Designing an antibody Fv against antibiotic biosynthesis monooxygenase

The binder covers a largely helical surface of antibiotic biosynthesis monooxygenase, where charged side chains lie beside nonpolar patches, and reaches onto a neighboring loop and strand. It is an antibody Fv, made of a heavy (VH) and a light (VL) variable domain. All structures and binding effects described here are computed, and none has been measured.

The target sequence is: MYIVGISIYVKEEFREAFIKETLENAKNTRQEPLNLRFDVPQSRDDPNKFFLYEVYKNESGMAAHKETAHYKKWRENVAPMMAKPREGIKYTNLFPETEEAFEAK

The starting design is: VH: EVQLVQSGAEVKKPGASVKVSCKASGYTFTDHPIHWVRQAPGQGLEWIGGINPKYDLTFYRRKFQGRVTMTADTSTSTVYMELSSLRSEDTAVYYCARRDRENYQFEYWGQGTLVTVSS VL: DVQVTQSPSSLSASVGDRVTITCRSSESTENIYEDKFLSWYLHKPGKAPQLLIYEASRRASGVPDRFSGSGSGTDFTLTISSLQPEDFATYYCQQTDDARSTFGQGTKVEIK

Folding the sequences together gives this model.
């Protein structure tokens, strides 16, 4: 599986616009055949801090995601809302171990 | 057909301001940002900044921060670039270009606007 | 800010020559948290710049196949396999990210 975590800080005046754009992208991403998970937690301590937790079947799933219209729209619209550059990290899944356990029912 | 049409040439004195317009057509105006690039005589291309018209959000090259203002009017599909406190070294051809949302290339350019700053 | 350096700054060539121009960026186009793309342009006096190559290696519509781009990360190359009379111009590479753009200083290709 291909797992990515993205740390995001937004400018306060654009927090609500960021949430709107990101939830639209998240809902569309969940429809991609190779996406297994797309979570958008907001920090309790800093409402302008977000984390995107994304799981794809493989690297081709992430590549396909980046080619979608909904990703490209999100990328364009949220780029100017960033208070600082986004930070992304790749992860290995230690738990759960299987694709079936990542999928929603 | 995508087209970007700029306002005409300007002659200004040092210390003045100039406002150049760029009218876009042939695409959904809020889908792609418009960027500004200039070329002074004998010099290369220099990126000035860009504007995302959906949220009226701007990025400026640090060199121009404080002297440049970009705005968008979605009702006329027009972007404006205003450069203040003009100096002789600001004499250049100023281009607007559409930055493609998908792959960031500048495929469509305005015809250019000559701004001359002289005493 | 991103620094983009082209080499050479100028060159002299004849029609039919193979021309190679290099571009080096201070920031890699390969990262996970943001997209960065490398493009090439042709620029002649009195005309707007013309897109030649985008995504490092893809030819823009209507661009002849004698133009090719290659490279990844920080190092990129534009190649003109057989220089034509209309190819004498200044060439620019450009790195663009989500927000900003940087042009190289340009490479002037002159008739020998």
């Amino acid at each position: 599986m291909y797992i990515v975590g993205i740390s995001i800080y937004v400018k306060e005046e654009f927090r609500e616009a960021f949430i709107k754009e990101t939830l639209e992208n998240a809902k569309n991403t969940r429809q991609e055949p190779l996406n297994l998970r797309f979570d958008v937690p907001q920090s309790r301590d800093d409402p302008n801090k977000f984390f995107l937790y994304e799981v794809y079947k493989n690297e081709s799933g992430m590549a396909a995601h980046k080619e979608t219209a909904h990703y490209k729209k999100w990328r364009e619209n949220v780029a100017p809302m960033m208070a600082k550059p986004r930070e992304g990290i790749k992860y290995t899944n230690l738990f759960p171990e299987t694709e079936e356990a990542f999928e929603a029912k | 057909e995508v087209q970007l049409v700029q306002s005409g040439a300007e002659v200004k004195k040092p210390g003045a301001s100039v406002k150049v317009s760029c009218k876009a057509s042939g695409y959904t105006f809020t889908d792609h940002p418009i960027h500004w690039v200039r070329q002074a005589p004998g010099q290369g291309l220099e990126w000035i900044g860009g504007i995302n018209p959906k949220y009226d959000l701007t990025f400026y090259r640090r060199k121009f921060q404080g002297r440049v203002t970009m705005t968008a009017d979605t009702s006329t599909s027009t972007v404006y670039m205003e450069l203040s406190s003009l100096r002789s070294e600001d004499t250049a051809v100023y281009y607007c270009a559409r930055r493609d949302r998908e792959n960031y290339q500048f495929e469509y350019w305005g015809q250019g606007t000559l701004v001359t700053v002289s005493s | 800010d991103v620094q983009v350096t082209q080499s050479p700054s100028s060159l002299s060539a004849s029609v039919g020559d193979r021309v190679t121009i290099t571009c080096r960026s201070s920031e890699s186009t390969e990262n996970i948290y943001e997209d960065k793309f490398l493009s090439w342009y042709l620029h002649k006096p009195g005309k707007a710049p013309q897109l030649l190559i985008y995504e490092a290696s893809r030819r823009a519509s209507g661009v002849p196949d004698r133009f090719s781009g290659s490279g990844s990360g920080t190092d990129f190359t534009l190649t003109i396999s057989s220089l034509q009379p209309e190819d004498f111009a200044t060439y620019y590479c450009q790195q663009t990210d989500d927000a900003r753009s940087t042009f190289g200083q340009g490479t002037k290709v002159e008739i020998k």

Numbering runs sequentially along each chain and follows no antibody scheme. Binder residues carry VH or VL, and residues without a prefix belong to the target. Each variant is compared with the parent sequence, the best design so far, and its changes are carried forward only if it improves on that parent.

In the VH P33→L variant, predicted recognition of the target is much poorer. The proline, in CDR-H1, rests against E76 on a target helix. Leucine touches the same residue, but VH R101 loses its packing against K72 and K73. The larger side chain may disturb the fit of the neighboring loop while offering the glutamate no polar partner.

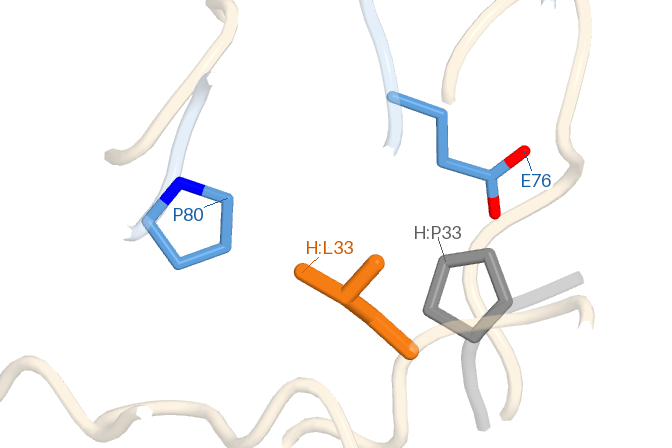
VH P33→L is shown near target E76 and P80, with the old side chain gray, the new one orange and the target residues blue. The close-ups each come from a single predicted structure, whose polar contacts are dashed; the text counts only contacts that most of the models share.

VH P33→T with VL E34→I is a probable improvement. Threonine keeps the packing on E76 and hydrogen bonds to it through both side chain and backbone, using a hydroxyl and an amide hydrogen that proline lacks. In CDR-L1, isoleucine settles against R86, which the glutamate only grazes. Either change could be responsible, and both enter the parent sequence.

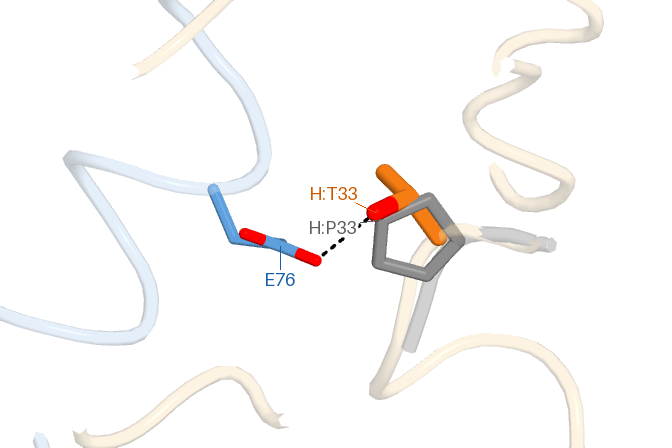
VH P33→T is shown with target E76.

Following VH Y55→K and VL D98→L, predicted affinity decreases sharply. In the parent, the CDR-H2 tyrosine lies against A17, E21, N77 and M81 and hydrogen bonds to E21, while the CDR-L3 aspartate touches A79 and forms a salt bridge with R86. The variant cannot be placed reliably on the target, so its contacts are unknown. Loss of the ring, the charge pair or both is a plausible cause.

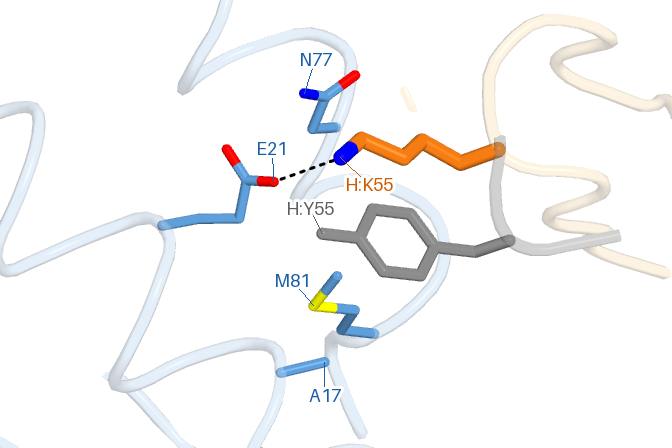
VH Y55→K is shown with target A17, E21, N77 and M81.

In the VH E102→D variant, recognition is predicted to be intact. The shorter acid in CDR-H3 retains the packing and salt bridge with K72 and the backbone hydrogen bond to R75, which probably explains the tolerance. Elsewhere, VL Y33 loses its backbone hydrogen bond to R86 at no evident cost. The parent keeps its glutamate.

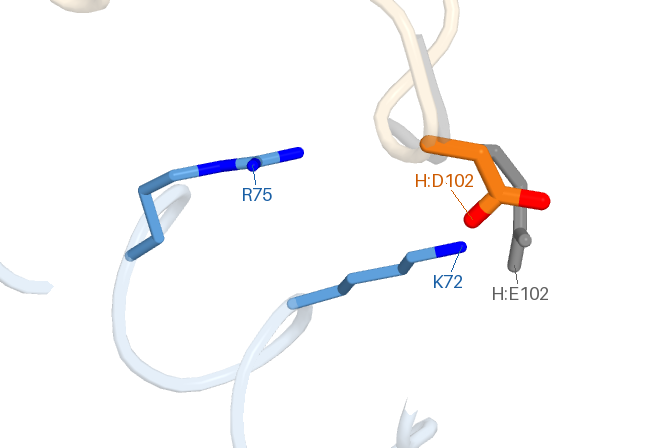
VH E102→D is shown beside target K72 and R75.

VH T30→Q with VL D35→Y is a probable impairment, and a large one. The CDR-H1 threonine only brushes N77, whereas the CDR-L1 aspartate forms salt bridges with K66 and R75 and hydrogen bonds to Y71. No trustworthy bound structure emerges for the variant. A bulky neutral ring between these basic residues is the likelier problem, although the paired changes leave that unproven.

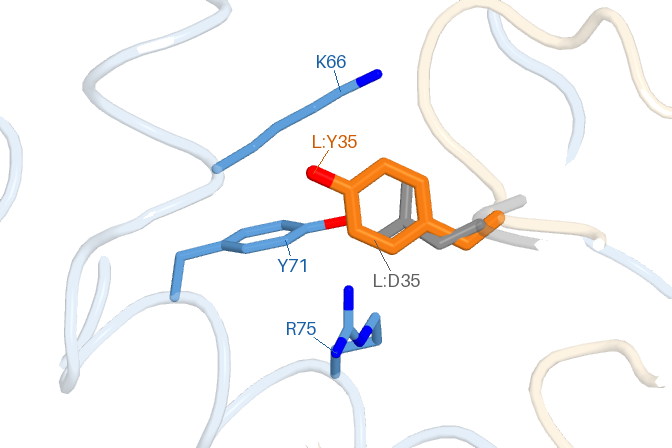
VL D35→Y is shown with target K66, Y71 and R75.

After VH E102→D and VH Y104→D, computed affinity decreases relative to the parent sequence. The CDR-H3 tyrosine lies against R75 and hydrogen bonds to it. Its replacement gains a salt bridge with R75 but puts negative charge close to E76, and VH D102 now keeps only its packing on K72. R75 also pairs with VL D98 and comes near the positive VH R99. Since VH E102→D alone is tolerated, the loss probably comes from VH Y104→D or the combination. Where opposite target charges are adjacent, attracting one can mean repelling the other.

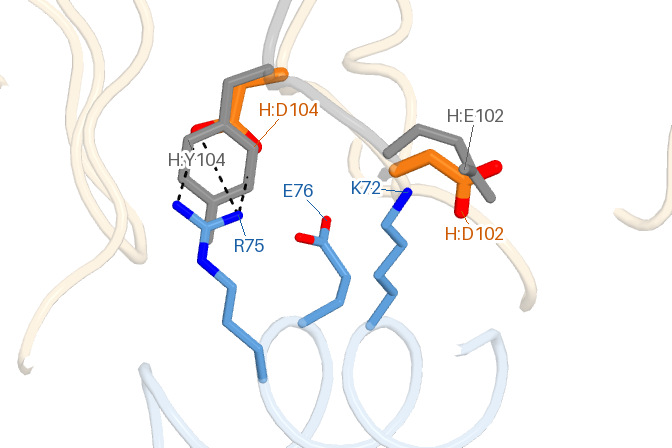
VH Y104→D and VH E102→D are shown with target K72, R75 and E76.

In the VH Y104→W variant, modelled recognition is essentially unchanged. Tryptophan still lies against R75 and trades the hydrogen bond to that residue for one to E76, while VH T33 loses its packing on E76. The position seems to accept another large, uncharged side chain, but the change is not carried forward.

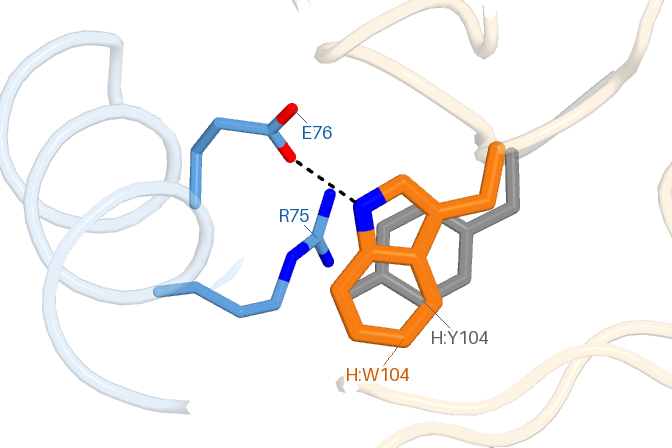
VH Y104→W is shown beside target R75 and E76.

VL D98→E is probably a wash. Glutamate preserves the salt bridge with R86 and the contact with A79, and its longer chain also reaches R75. The added contact brings no clear benefit, suggesting that either acid meets the needs of this site.

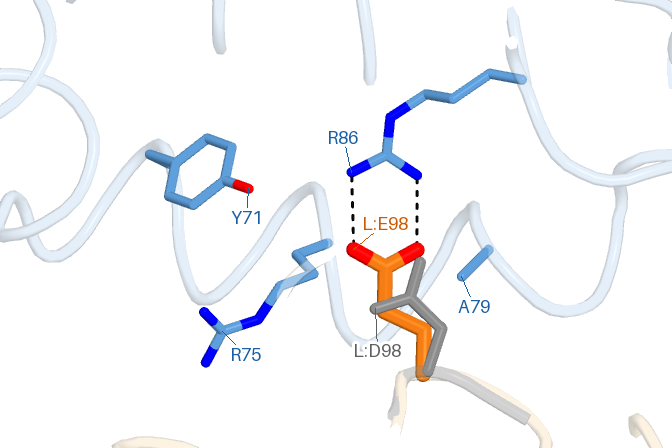
VL D98→E is shown with target Y71, R75, A79 and R86.

With VH T33→R and VH R101→A, affinity is expected to decrease. The new arginine forms a salt bridge with E76 and hydrogen bonds to its backbone, in place of the threonine's hydrogen bonds. In CDR-H3, alanine keeps the backbone bond to R75 and the contact with E76 but no longer reaches K72 or K73. The new charge pair apparently cannot repay what is removed, though the cost cannot be assigned to either change alone.

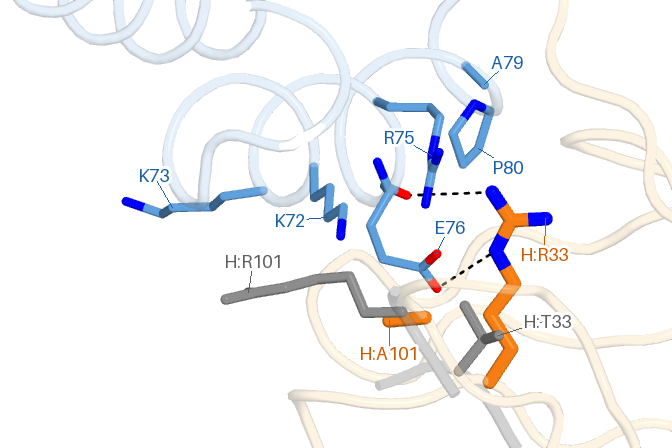
VH T33→R and VH R101→A are shown with target K72, K73, R75 and E76.

In the VH T33→Y variant, predicted recognition is poorer. Tyrosine touches E76 and bonds to its backbone, but the threonine's hydrogen bonds are gone. Neighboring contacts shift too. VH F59 gains A79 and VH Y104 bonds to E76, while VH N52 loses its bond to N77, VH Y55 its packing on E21 and VH R101 its packing on K73. Together with the leucine and arginine results, this suggests that VH position 33 suits a small residue.

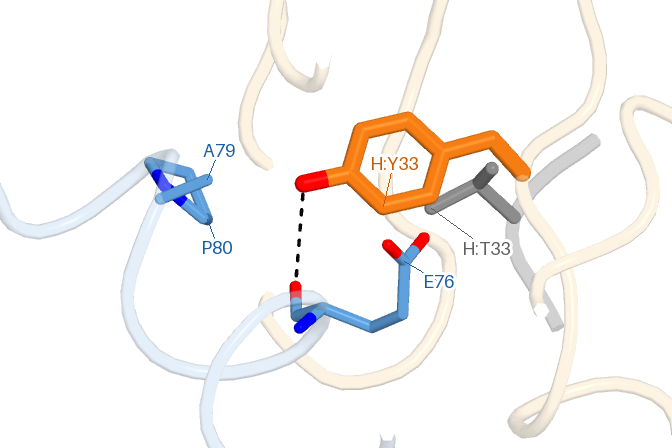
VH T33→Y is shown near target E76, A79 and P80.

VL I34→V with VL D35→G probably impairs binding severely. The modelled complex is too uncertain to read new contacts from. Valine shortens the side chain that rests on R86, and glycine removes the carboxylate that engages K66, Y71 and R75, perhaps loosening the loop as well. Suspicion again falls on losing the aspartate, but this variant does not isolate it.

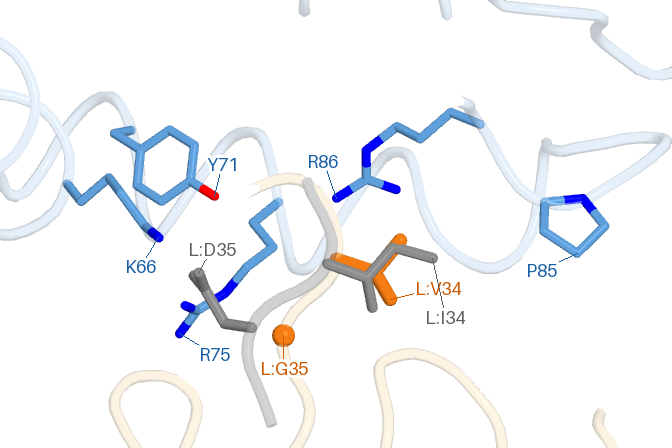
VL I34→V and VL D35→G are shown with target K66, Y71, R75, P85 and R86.

Following VL Y33→F, predicted affinity increases over that of the parent sequence. The CDR-L1 tyrosine sits on G88 and hydrogen bonds to its backbone. Phenylalanine gives up that bond, keeps its own backbone bond to R86, and nestles against V4, I6, G88, I89 and K90 on the target's strands. VL I32 also gains contact with Y2. Removing the hydroxyl likely lets the ring enter a largely nonpolar patch where a polar group would be costly to bury. This change joins the parent sequence.

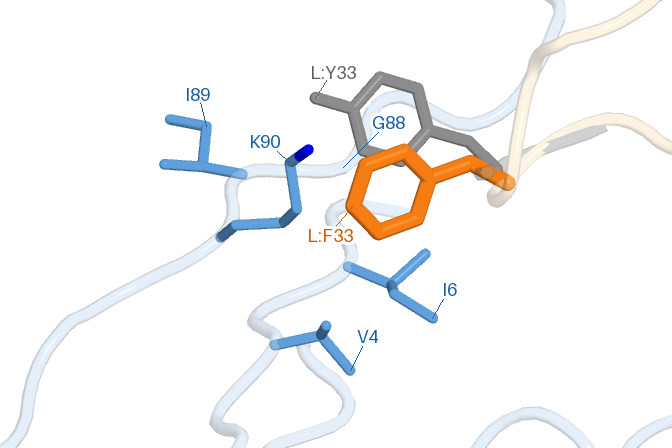
VL Y33→F is shown with target V4, I6, G88, I89 and K90.

In the variant with VL F33→Q and VL D98→F, computed recognition is far poorer. Glutamine keeps the backbone bond to R86 but lies against only E87 and G88, and VL I32 leaves Y2. VL F98 touches A79 but cannot form the salt bridge with R86. A new contact between VL I34 and P85 does not compensate. Both the vacated nonpolar patch and the lost charge pair may contribute.

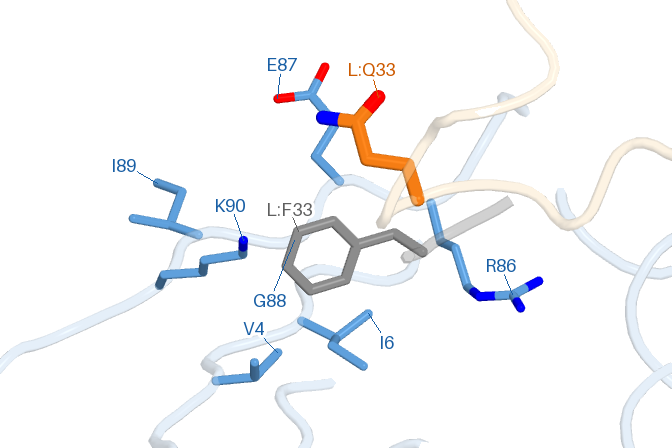
VL F33→Q is shown with target V4, I6 and R86 through K90.

VH Y55→L with VL I34→L is a probable major impairment. Of the tyrosine's partners, VH L55 retains only N77, losing A17, E21 and M81, and neighboring VH K54 loses its salt bridge with E21. VL L34 hardly reaches R86. Both replacements are hydrophobic, so reach, shape or the tyrosine's hydrogen bond seems to matter beyond nonpolar character.

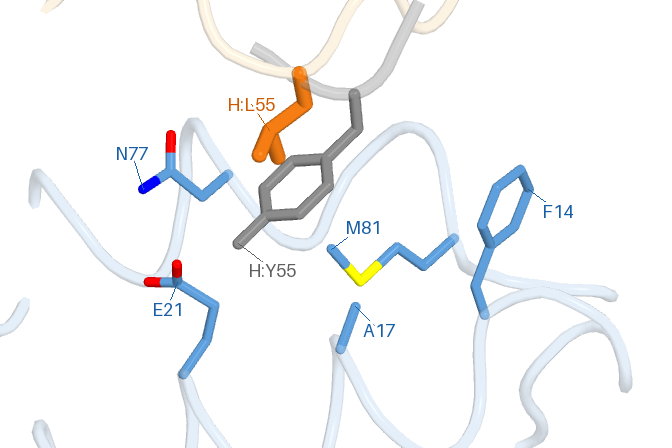
VH Y55→L is shown with target F14, A17, E21, N77 and M81.

After VL D35→N, modelled affinity decreases. Asparagine is nearly the same size as aspartate and hydrogen bonds to Y71 and R75, but the salt bridges with K66 and R75 disappear, as does the packing on Y71. Because the shape changes so little, this is good evidence that the negative charge itself contributes.

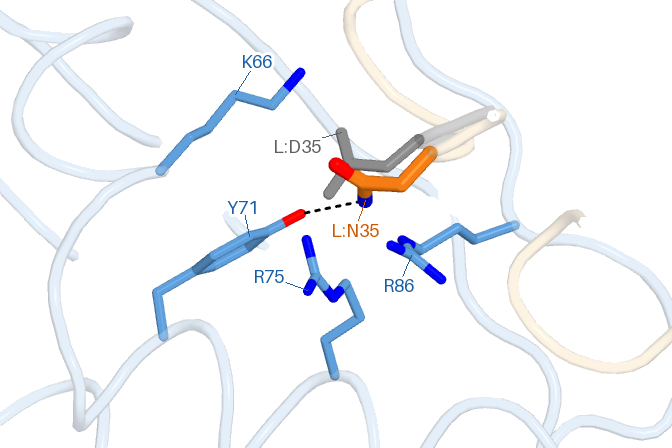
VL D35→N is shown with target K66, Y71, R75 and R86.

In the VL D35→H variant, recognition is predicted to be much poorer. Histidine touches K66, Y71 and R75 and hydrogen bonds to Y71 and R75, yet forms no salt bridge. VH R101 also loses contact with K72, and VL I32 with Y2. Added bulk on top of the missing charge may explain why the penalty exceeds that of asparagine.

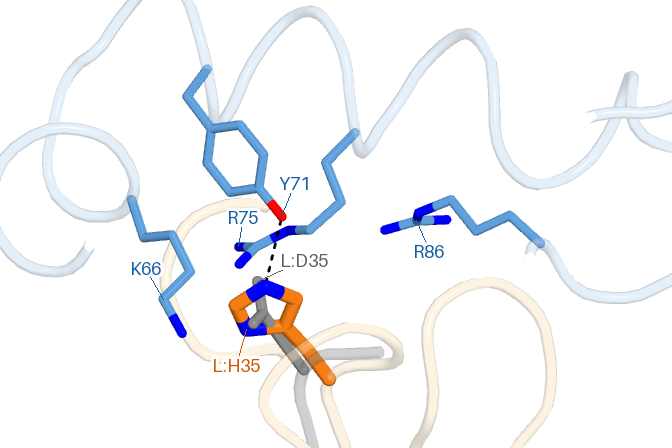
VL D35→H is shown beside target K66, Y71, R75 and R86.

VH Y104→L with VL A99→L probably makes little difference. VH L104 keeps the packing on R75 without the hydrogen bond. In CDR-L3, where alanine has no consistent contact, VL L99 reaches A79 and P80, and VL D98 now also touches R75. The changes may each be neutral or may offset one another, and neither is kept.

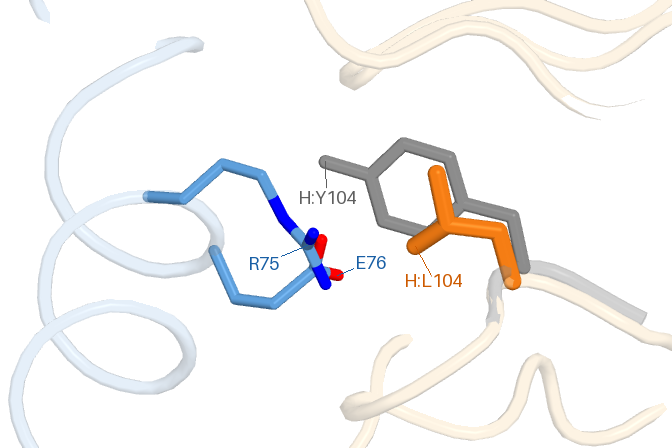
VH Y104→L is shown with target R75 and E76.

Following VH L57→I and VH E102→D, predicted affinity is maintained. Isoleucine in CDR-H2 covers the same nonpolar patch of F14, P80 and M81 as leucine. The aspartate keeps its packing on K72 and its backbone bond to R75 but here lacks the salt bridge with K72, which suggests that this charge pair is dispensable. The parent sequence stands.

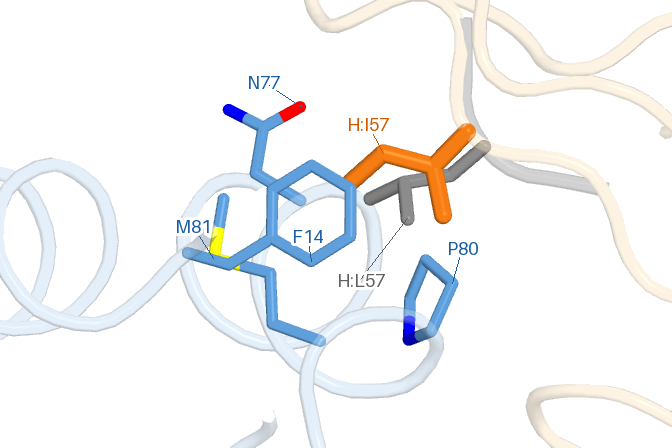
VH L57→I is shown with target F14, N77, P80 and M81.

The best design overall carries VH P33→T, VL Y33→F and VL E34→I. It is predicted to bind far better than the starting design, and its interface is modelled with confidence.

Its sequence is: VH: EVQLVQSGAEVKKPGASVKVSCKASGYTFTDHTIHWVRQAPGQGLEWIGGINPKYDLTFYRRKFQGRVTMTADTSTSTVYMELSSLRSEDTAVYYCARRDRENYQFEYWGQGTLVTVSS VL: DVQVTQSPSSLSASVGDRVTITCRSSESTENIFIDKFLSWYLHKPGKAPQLLIYEASRRASGVPDRFSGSGSGTDFTLTISSLQPEDFATYYCQQTDDARSTFGQGTKVEIK

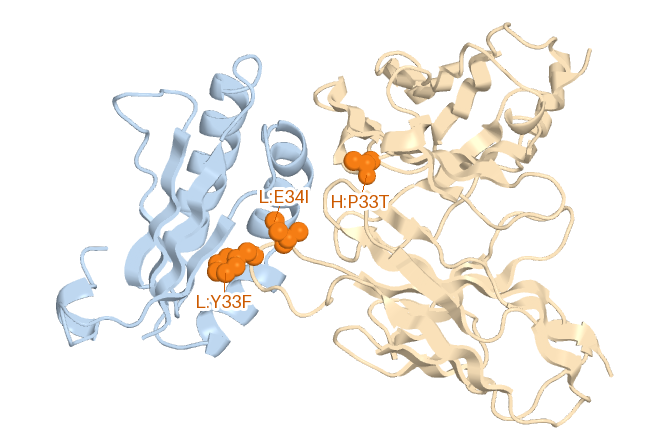
The final complex is shown with the target pale blue, the binder pale orange and the side chains that differ from the start as orange spheres.

On the VL side, the predictions favor a small acid at position 35, facing K66, Y71 and R75, and a nonpolar aromatic ring at position 33, lying on the strands around V4, I6 and I89. Either acid serves at VL 98 opposite R86. Isoleucine at VL 34 also meets R86, though its contribution is never isolated.

On the VH side, they favor a small hydrogen-bonding residue at position 33 against E76, as threonine provides. Paired changes support keeping tyrosine at VH 55 near E21 and M81, and the long arginine at VH 101 along K72 and K73. There appears to be more freedom at VH 57 (leucine or isoleucine), VH 102 (either acid) and VH 104 (a sizeable uncharged side chain against R75). The predictions argue against bulk at VH 33, an acid at VH 104 beside E76, a polar side chain at VL 33, and removing the negative charge at VL 35 or, less certainly, at VL 98.